Our target is the hotdog domain-containing protein from Nocardiaceae.

Target sequence: MCSGDNGRRDLESAADGLRRLTDLLLRVTDDDGGPTAVADELDTIARMLDEQTDDETSGVRDPVSGKGNAIAPPIDMDIDDSGNVSATGLLGLPYQGPKTLVHGGMSALLLSHVLGAAGTVAGEHAVVQELSVRYHRPTPLFTPLEISASLTDPAGDHARGSIEVDGVTTVSAEARLALPPQQ
Starting binder sequence: MSDDDPTITAEIEIEVEERDDGTYDVTVHIRPTSTNASPRAVDGFLQFLALFVSDEPSELFVSLNGFR

Modelled complex:
């Protein structure tokens, strides 16, 4: 049994490995016979993990966050004491929309996530009730992204955010926020 | 139909605005309206819409600006 922090770190490394495999599989050709052997190896890994799983869910998993969630884009997000959200990321082929570009729906979903994070109260992200997304420039794949969001009013129920490449905004968004209902 | 059933509908508006340099901005507005639905349910519905509805305006943006 792995003990201490090594178990968590190993799981995040496995998620990174899955992200890398996903990108590679999107580039694989049929002419070398490799995909069949890969499927067998992955099935073996899946059976091993199934023996180690816990059926209990640990709460809501967001498809755009979590280093241990291999479907989530690999973004590093930070929220400061004032609620300003900054995140960085690099998106590969699994997130492609138009050729070489980040899928517009993924941009919208990422911005919705960071906009909700700007409204965090007591460790709970705010929930988005209305969203407006403006596409200014194409967002390229394989390019460092700077993602940010902040509250726009003192009531804490509106936020604005953007994705930037090399200091230039590619996509921006605004959201109306609410907190989950109390009791 | 039951008066207690939650309903969520959404107005989706797409704006296309030509800039001074002849390029275009495309904006998608997603505005749900709900009855008997929690704010968390509205957010979940909006996340679904953002992912799938925004694809067409994003493709329109690419086409209008010649980024093919």
């Amino acid at each position: 049994m792995c003990s201490g922090d090594n178990g968590r770190r190993d799981l995040e490394s496995a998620a990174d490995g899955l992200r890398r495999l996903t990108d590679l599989l999107l580039r694989v050709t049929d002419d070398d016979g490799g995909p069949t052997a890969v499927a067998d190896e992955l099935d073996t890994i899946a059976r091993m993990l199934d023996e180690q799983t816990d059926d209990e869910t640990s709460g809501v998993r967001d498809p755009v966050s979590g280093k241990g969630n291999a479907i989530a884009p690999p973004i590093d997000m930070d929220i400061d004491d004032s609620g300003n959200v900054s995140a960085t990321g690099l998106l590969g082929l699994p997130y492609q929309g138009p050729k070489t570009l980040v899928h517009g729906g993924m941009s919208a979903l990422l911005l919705s996530h960071v906009l909700g994070a700007a409204g965090t109260v007591a460790g709970e992200h705010a929930v988005v009730q209305e969203l407006s997304v403006r596409y200014h420039r194409p967002t390229p794949l394989f390019t460092p992204l700077e993602i940010s969001a902040s509250l726009t009013d003192p009531a804490g129920d509106h936020a604005r955010g953007s994705i930037e490449v090399d200091g230039v905004t590619t996509v921006s968004a605004e959201a109306r926020l609410a907190l989950p209902p109390q009791q | 139909m039951s008066d207690d059933d939650p309903t969520i509908t959404a107005e989706i508006e797409i704006e296309v605005e030509e800039r001074d340099d002849g390029t275009y901005d495309v904006t998608v507005h997603i505005r749900p309206t709900s009855t008997n639905a929690s704010p968390r349910a509205v957010d979940g519905f909006l996340q679904f819409l953002a992912l799938f509805v925004s694809d067409e305006p994003s493709e329109l943006f690419v086409s209008l600006n010649g980024f093919r």

Every effect on binding I describe comes from a computed score of the modelled interface, and nothing here was measured at the bench.

Let's begin in the binder's helix, with the edit Ser54Gly. The calculation favored this mutant over the starting design. Ser54 had only grazed the target's Gly104, Gly105, Ala108 and Tyr135. In the new model, Gly54 made a hydrogen bond to Tyr135 through its own backbone, while the binder's Val28 and Pro57 gained contacts with the target's Val133 and Tyr135. Perhaps losing the small polar side chain let the backbone come closer. Gly54 was carried forward into the reference.

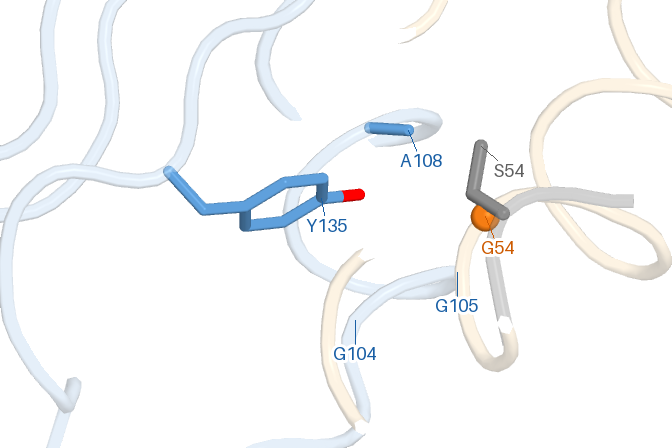
Close-up of Ser54Gly, with the old side chain in gray, the new one in orange and the target's Gly104, Gly105, Ala108 and Tyr135 in blue. Throughout, dashed lines are the polar contacts of just the one model drawn; the description keeps to bonds found in a majority of the models.

The next mutant combined Pro6Ile in a loop, Pro32Val in the second strand and Gln47Asp in the helix. It was strongly disfavored by the calculation, which gave no dependable placement on the target. In the reference, Pro6 had no steady contact, Pro32 rested against the target's Glu130, and Gln47 lay against Leu109. Asp47 would bring a negative charge to that nonpolar leucine, a possible cost, but three edits moved together and none can be singled out. The reference stayed put.

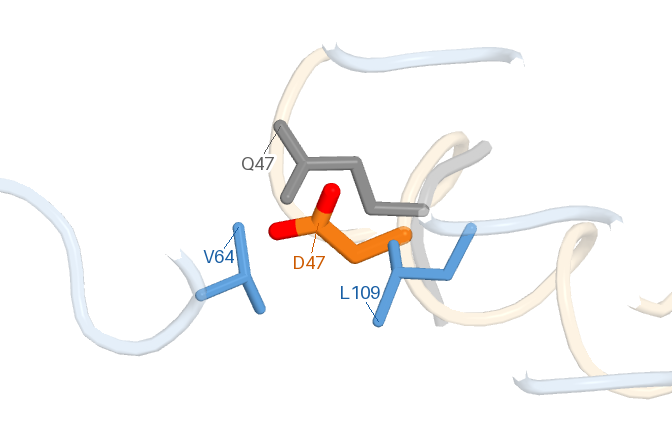
Close-up of Gln47Asp laid onto the earlier design's pose, with the target's Val64 and Leu109.

Now a single edit in the helix, Leu51Tyr. The calculation neither favored nor disfavored it. Leu51 had sat against the target's Gly105, Met106 and Leu109; Tyr51 kept all three and added His103. The larger aromatic ring evidently fit, yet the extra contact brought no clear predicted gain, and the contacts don't say why. Leu51 remained in the reference.

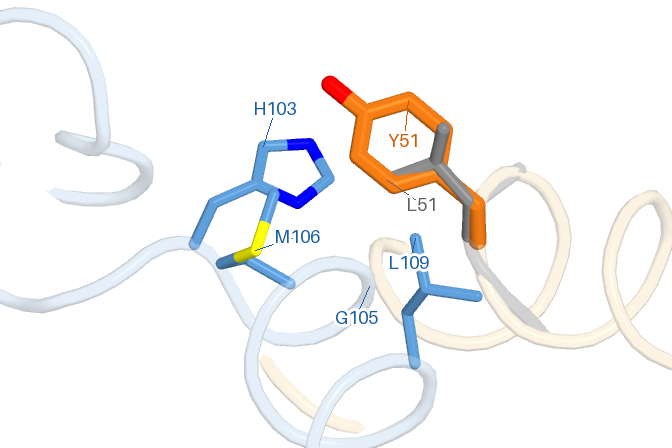
Close-up of Leu51Tyr, with the target's His103, Gly105, Met106 and Leu109.

At the start of the helix, the edit was Pro39Arg. On its own, it was strongly disfavored, and the model lost any reliable pose. Pro39 had made a hydrogen bond from its backbone to the target's Gln129. Arginine also has a backbone, so the likelier problem is its long, charged side chain, which may not be accommodated here. Pro39 was kept.

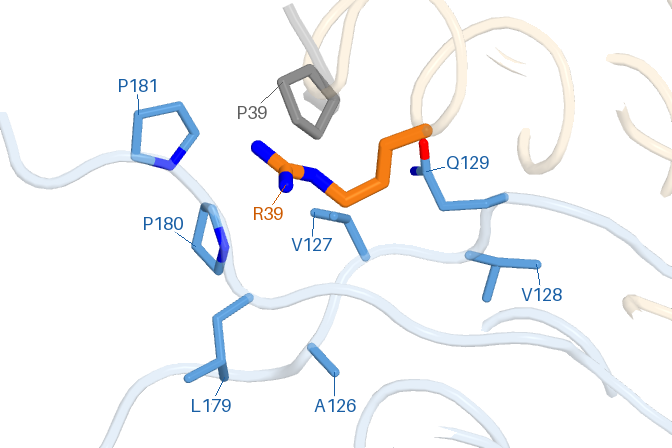
Close-up of Pro39Arg laid onto the earlier design's pose, with target residues including Val127, Val128 and Gln129.

Then came Glu17Val + Ile30Leu + Gln47Met, touching both strands and the helix. This mutant, too, was disfavored by a wide margin, with no trustworthy pose. Glu17 had formed a salt bridge with the target's Arg134, Ile30 had paired backbone to backbone with Leu131, and Gln47 had touched Leu109. Uncharged valine cannot form that salt bridge, which may have contributed, but the set doesn't isolate it. All three edits were dropped.

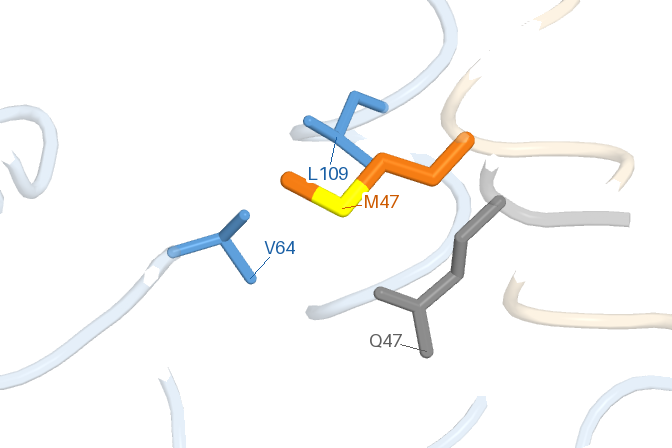
Close-up of Gln47Met laid onto the earlier design's pose, with the target's Val64 and Leu109.

Another triple followed: Arg31Lys in the second strand, with Phe61Met + Val62Leu near the helix's end. The calculation favored it over the reference. Lys31 brushed the target's Glu130 just as lightly as Arg31 had. Met61 kept Tyr135, His136 and Arg137 but gave up Pro138. Leu62, meanwhile, settled firmly against Pro98, Leu101 and Pro138, where Val62 had made only light contact with the first two. The larger nonpolar leucine may account for some of the gain, though the edits were not separated. All three joined Gly54 in the reference.

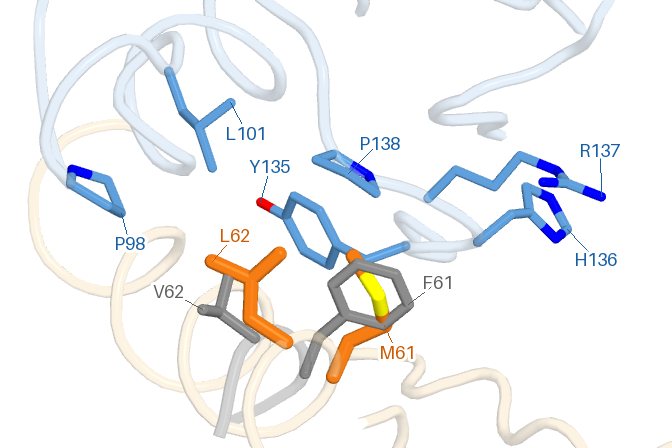
Close-up of Phe61Met and Val62Leu, with target residues including Pro98, Leu101, Tyr135 and Pro138.

With that new reference in hand, Pro39Arg was tried again. It was once more strongly disfavored, and again no dependable pose emerged. The background had changed at three positions, but the backbone hydrogen bond from Pro39 to the target's Gln129 was still there to lose. The same inference holds: a bulky, charged side chain seems poorly suited to this spot. Proline stayed.

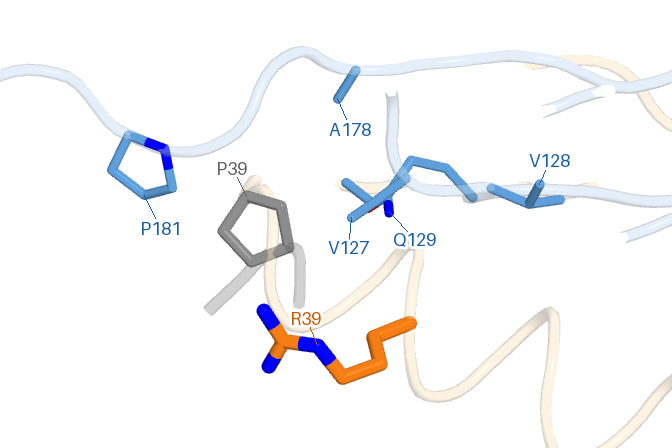
Close-up of Pro39Arg laid onto the earlier design's pose, with target residues including Val127, Val128 and Gln129.

Three helix edits came next, Leu46Met + Gln47Asp + Leu51Tyr. The calculation disfavored this mutant, plainly but not drastically, and it still had a pose to examine. Met46 held the target's Val128, Glu130 and Leu131 but lost Gln129. Asp47 still touched Leu109, and Tyr51 picked up His103. Elsewhere, the binder's Asp43 lost its packing on Val128, and Asp55 lost its hydrogen bond to the backbone of Gly104. Since Leu51Tyr alone had been neutral on the earlier reference, the cost may lie in the other two edits or in the combination. None was carried forward.

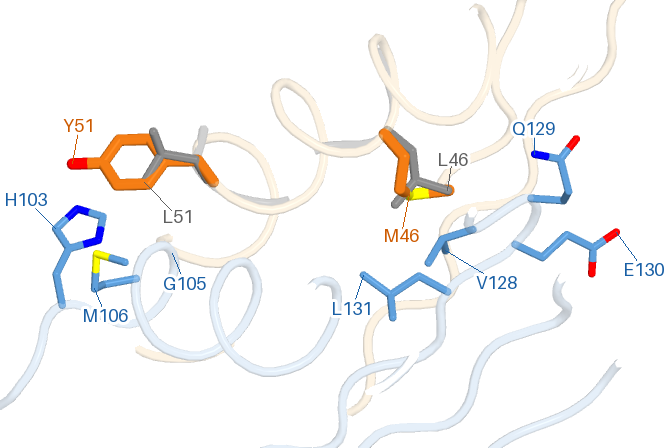
Close-up of Leu46Met and Leu51Tyr, with target residues including His103, Met106, Val128 and Gln129.

The following mutant was Pro39Arg + Phe48Ser + Glu59Arg, all in the helix. Against the reference it was strongly disfavored, with no reliable pose. Phe48 had no steady contact with the target, and Glu59 only skimmed Pro98, so the interface offers little explanation for those two. Pro39Arg alone had already done this much damage in the prediction, which makes it a sufficient explanation, though not proof that the others were harmless. The reference was unchanged.

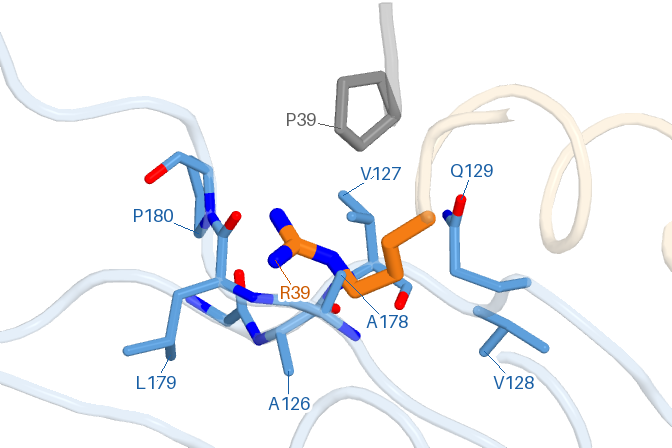
Close-up of Pro39Arg laid onto the earlier design's pose, with target residues including Val127, Val128 and Gln129.

Leu51Tyr then returned by itself, on the updated reference. The calculation again put it about level. Tyr51 added the target's His103 and Leu109 to the Gly105 and Met106 contacts Leu51 already had, but the binder's Asp55 lost its hydrogen bond to Gly104's backbone. Gain and loss may roughly have cancelled. Leucine stayed in place.

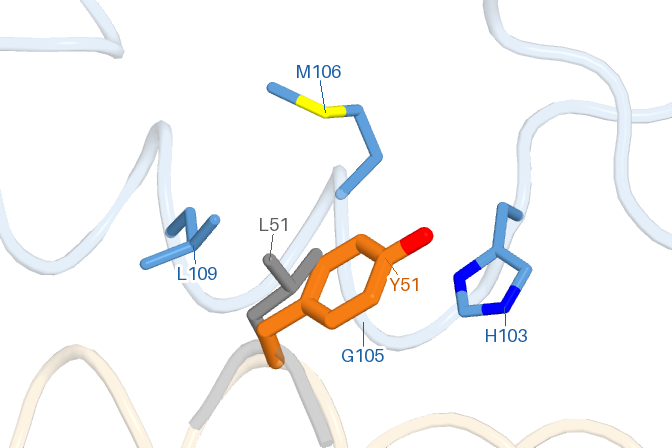
Close-up of Leu51Tyr, with the target's His103, Gly105, Met106 and Leu109.

What about Pro39Arg + Gln47Asp + Leu51Tyr? This mutant was heavily disfavored, and its placement on the target could not be trusted. The reference contacts at stake were Pro39's backbone hydrogen bond to Gln129, Gln47 against Leu109, and Leu51 against Gly105 and Met106. Arg39 is again enough to account for the result, given its behavior alone; the trial says little new about Asp47. Nothing was adopted.

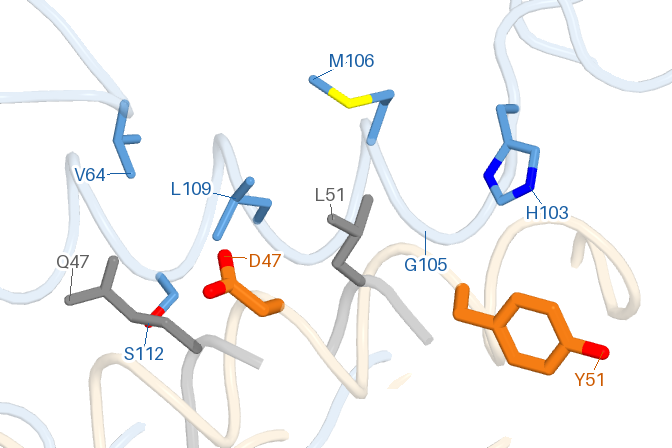
Close-up of Leu51Tyr and Gln47Asp laid onto the earlier design's pose, with target residues including His103, Met106 and Leu109.

Staying in the helix, the next set was Leu51Ala + Asp55Gly + Leu62Val. It was disfavored by the calculation, to a plain degree. Ala51 touched the target's Leu109 but no longer Gly105 or Met106. Gly55, lacking a side chain, could not make Asp55's hydrogen bond to the backbone of Gly104, and only grazed His103. Val62 kept Pro138 but lost Pro98 and Leu101, and the binder's Ala50 lost Ala108. Smaller side chains probably left the interface thinner, with the blame shared among edits we can't separate. The reference kept all three original residues.

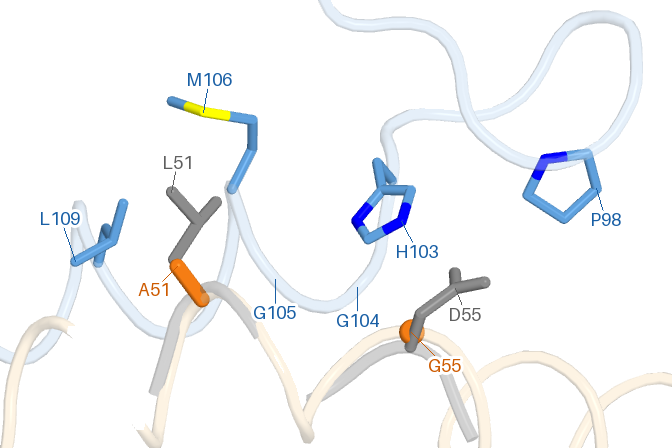
Close-up of Leu51Ala and Asp55Gly, with target residues including His103, Gly104, Met106 and Leu109.

Over to the second strand, and the single edit Val26Asp. The calculation disfavored it strongly, and no dependable pose remained. Val26 had paired with the target's Tyr135, backbone to backbone. Aspartate has a backbone too, so the contact list alone doesn't explain the failure; replacing a nonpolar side chain with a charged one is the likelier trouble. Valine was retained.

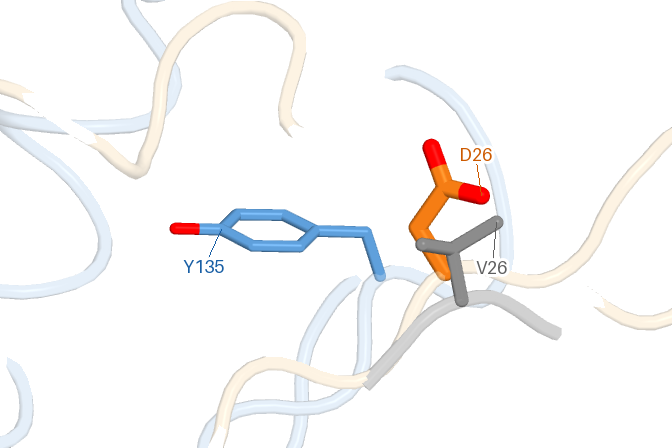
Close-up of Val26Asp, with the target's Tyr135.

Near the chain's end, in a loop, sat the edit Phe67Leu. It was neither favored nor disfavored. Phe67 and Leu67 both packed against the target's Pro138, and since both are nonpolar, either may serve equally well there. Phenylalanine stayed in the reference.

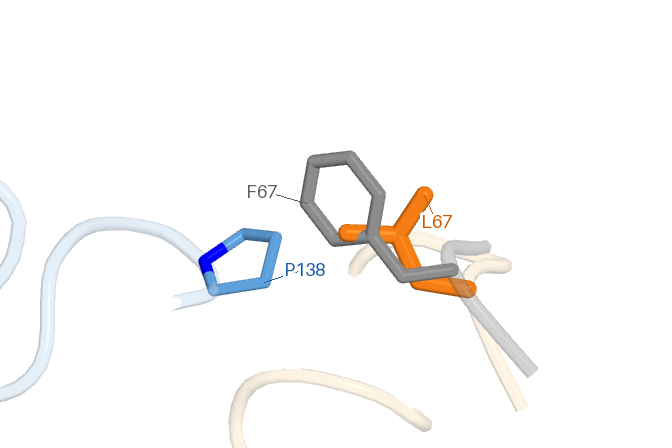
Close-up of Phe67Leu, with the target's Pro138.

One more mutant: Ile30Pro in the second strand, with Ala50Val + Glu59Gln in the helix. It was strongly disfavored, and the model gave no reliable pose. Ile30 had paired backbone to backbone with the target's Leu131, Ala50 had packed on Ala108, and Glu59 had barely reached Pro98. Proline lacks the backbone N-H that strand pairing often uses, so Ile30Pro is a reasonable suspect, but it was not tested alone. The reference held.

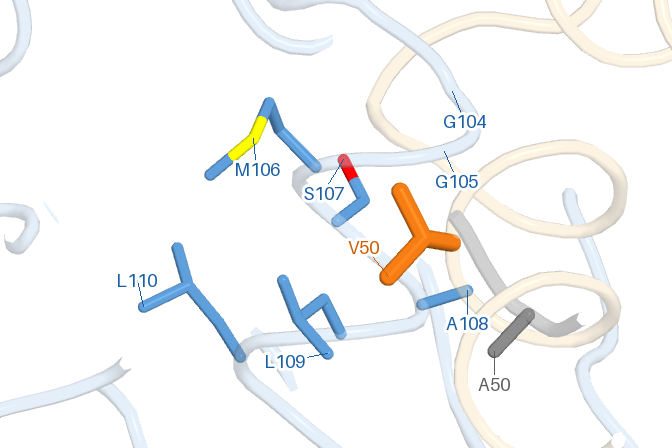
Close-up of Ala50Val laid onto the earlier design's pose, with target residues including Gly104, Gly105, Ala108 and Leu109.

That leaves the best design with Lys31, Gly54, Met61 and Leu62, strongly favored by the calculation over the starting point.

Final binder sequence: MSDDDPTITAEIEIEVEERDDGTYDVTVHIKPTSTNASPRAVDGFLQFLALFVGDEPSELMLSLNGFR

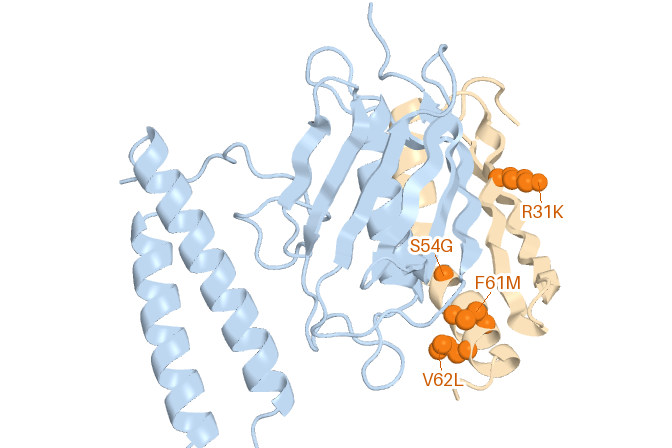
The whole final complex, with the target in pale blue, the binder in pale orange and the side chains that differ from the start as orange spheres.

So what does this target seem to want? The predictions favor a second strand that pairs through its backbone with the target's Val133, Tyr135 and Leu131, using Val28, Val26 and Ile30. Keep Val26 nonpolar: aspartate there failed alone. Avoid proline at 30, more tentatively. Acidic Glu17 and Asp25 suit the target's positive Arg134, though losing Glu17 was tested only in company.

In the helix, keep Pro39, because arginine failed there twice by itself. Glycine at 54 was favored over serine. Leu46 covers Val128 through Leu131 and is worth keeping, while at 47 neither aspartate nor methionine was tested alone, so glutamine is simply the cautious choice. Position 51 accepts leucine or tyrosine; alanine there appeared only in a disfavored set. Asp55 offers a side-chain hydrogen bond to Gly104's backbone, but its value was never isolated.

Toward the helix's end, nonpolar Met61 and Leu62 suit the surface around Tyr135, Pro98, Leu101 and Pro138, with credit shared between them and Lys31. At 67, phenylalanine and leucine look interchangeable. Above all, the predictions warn against a large charged side chain at 39 and a negative one at 26.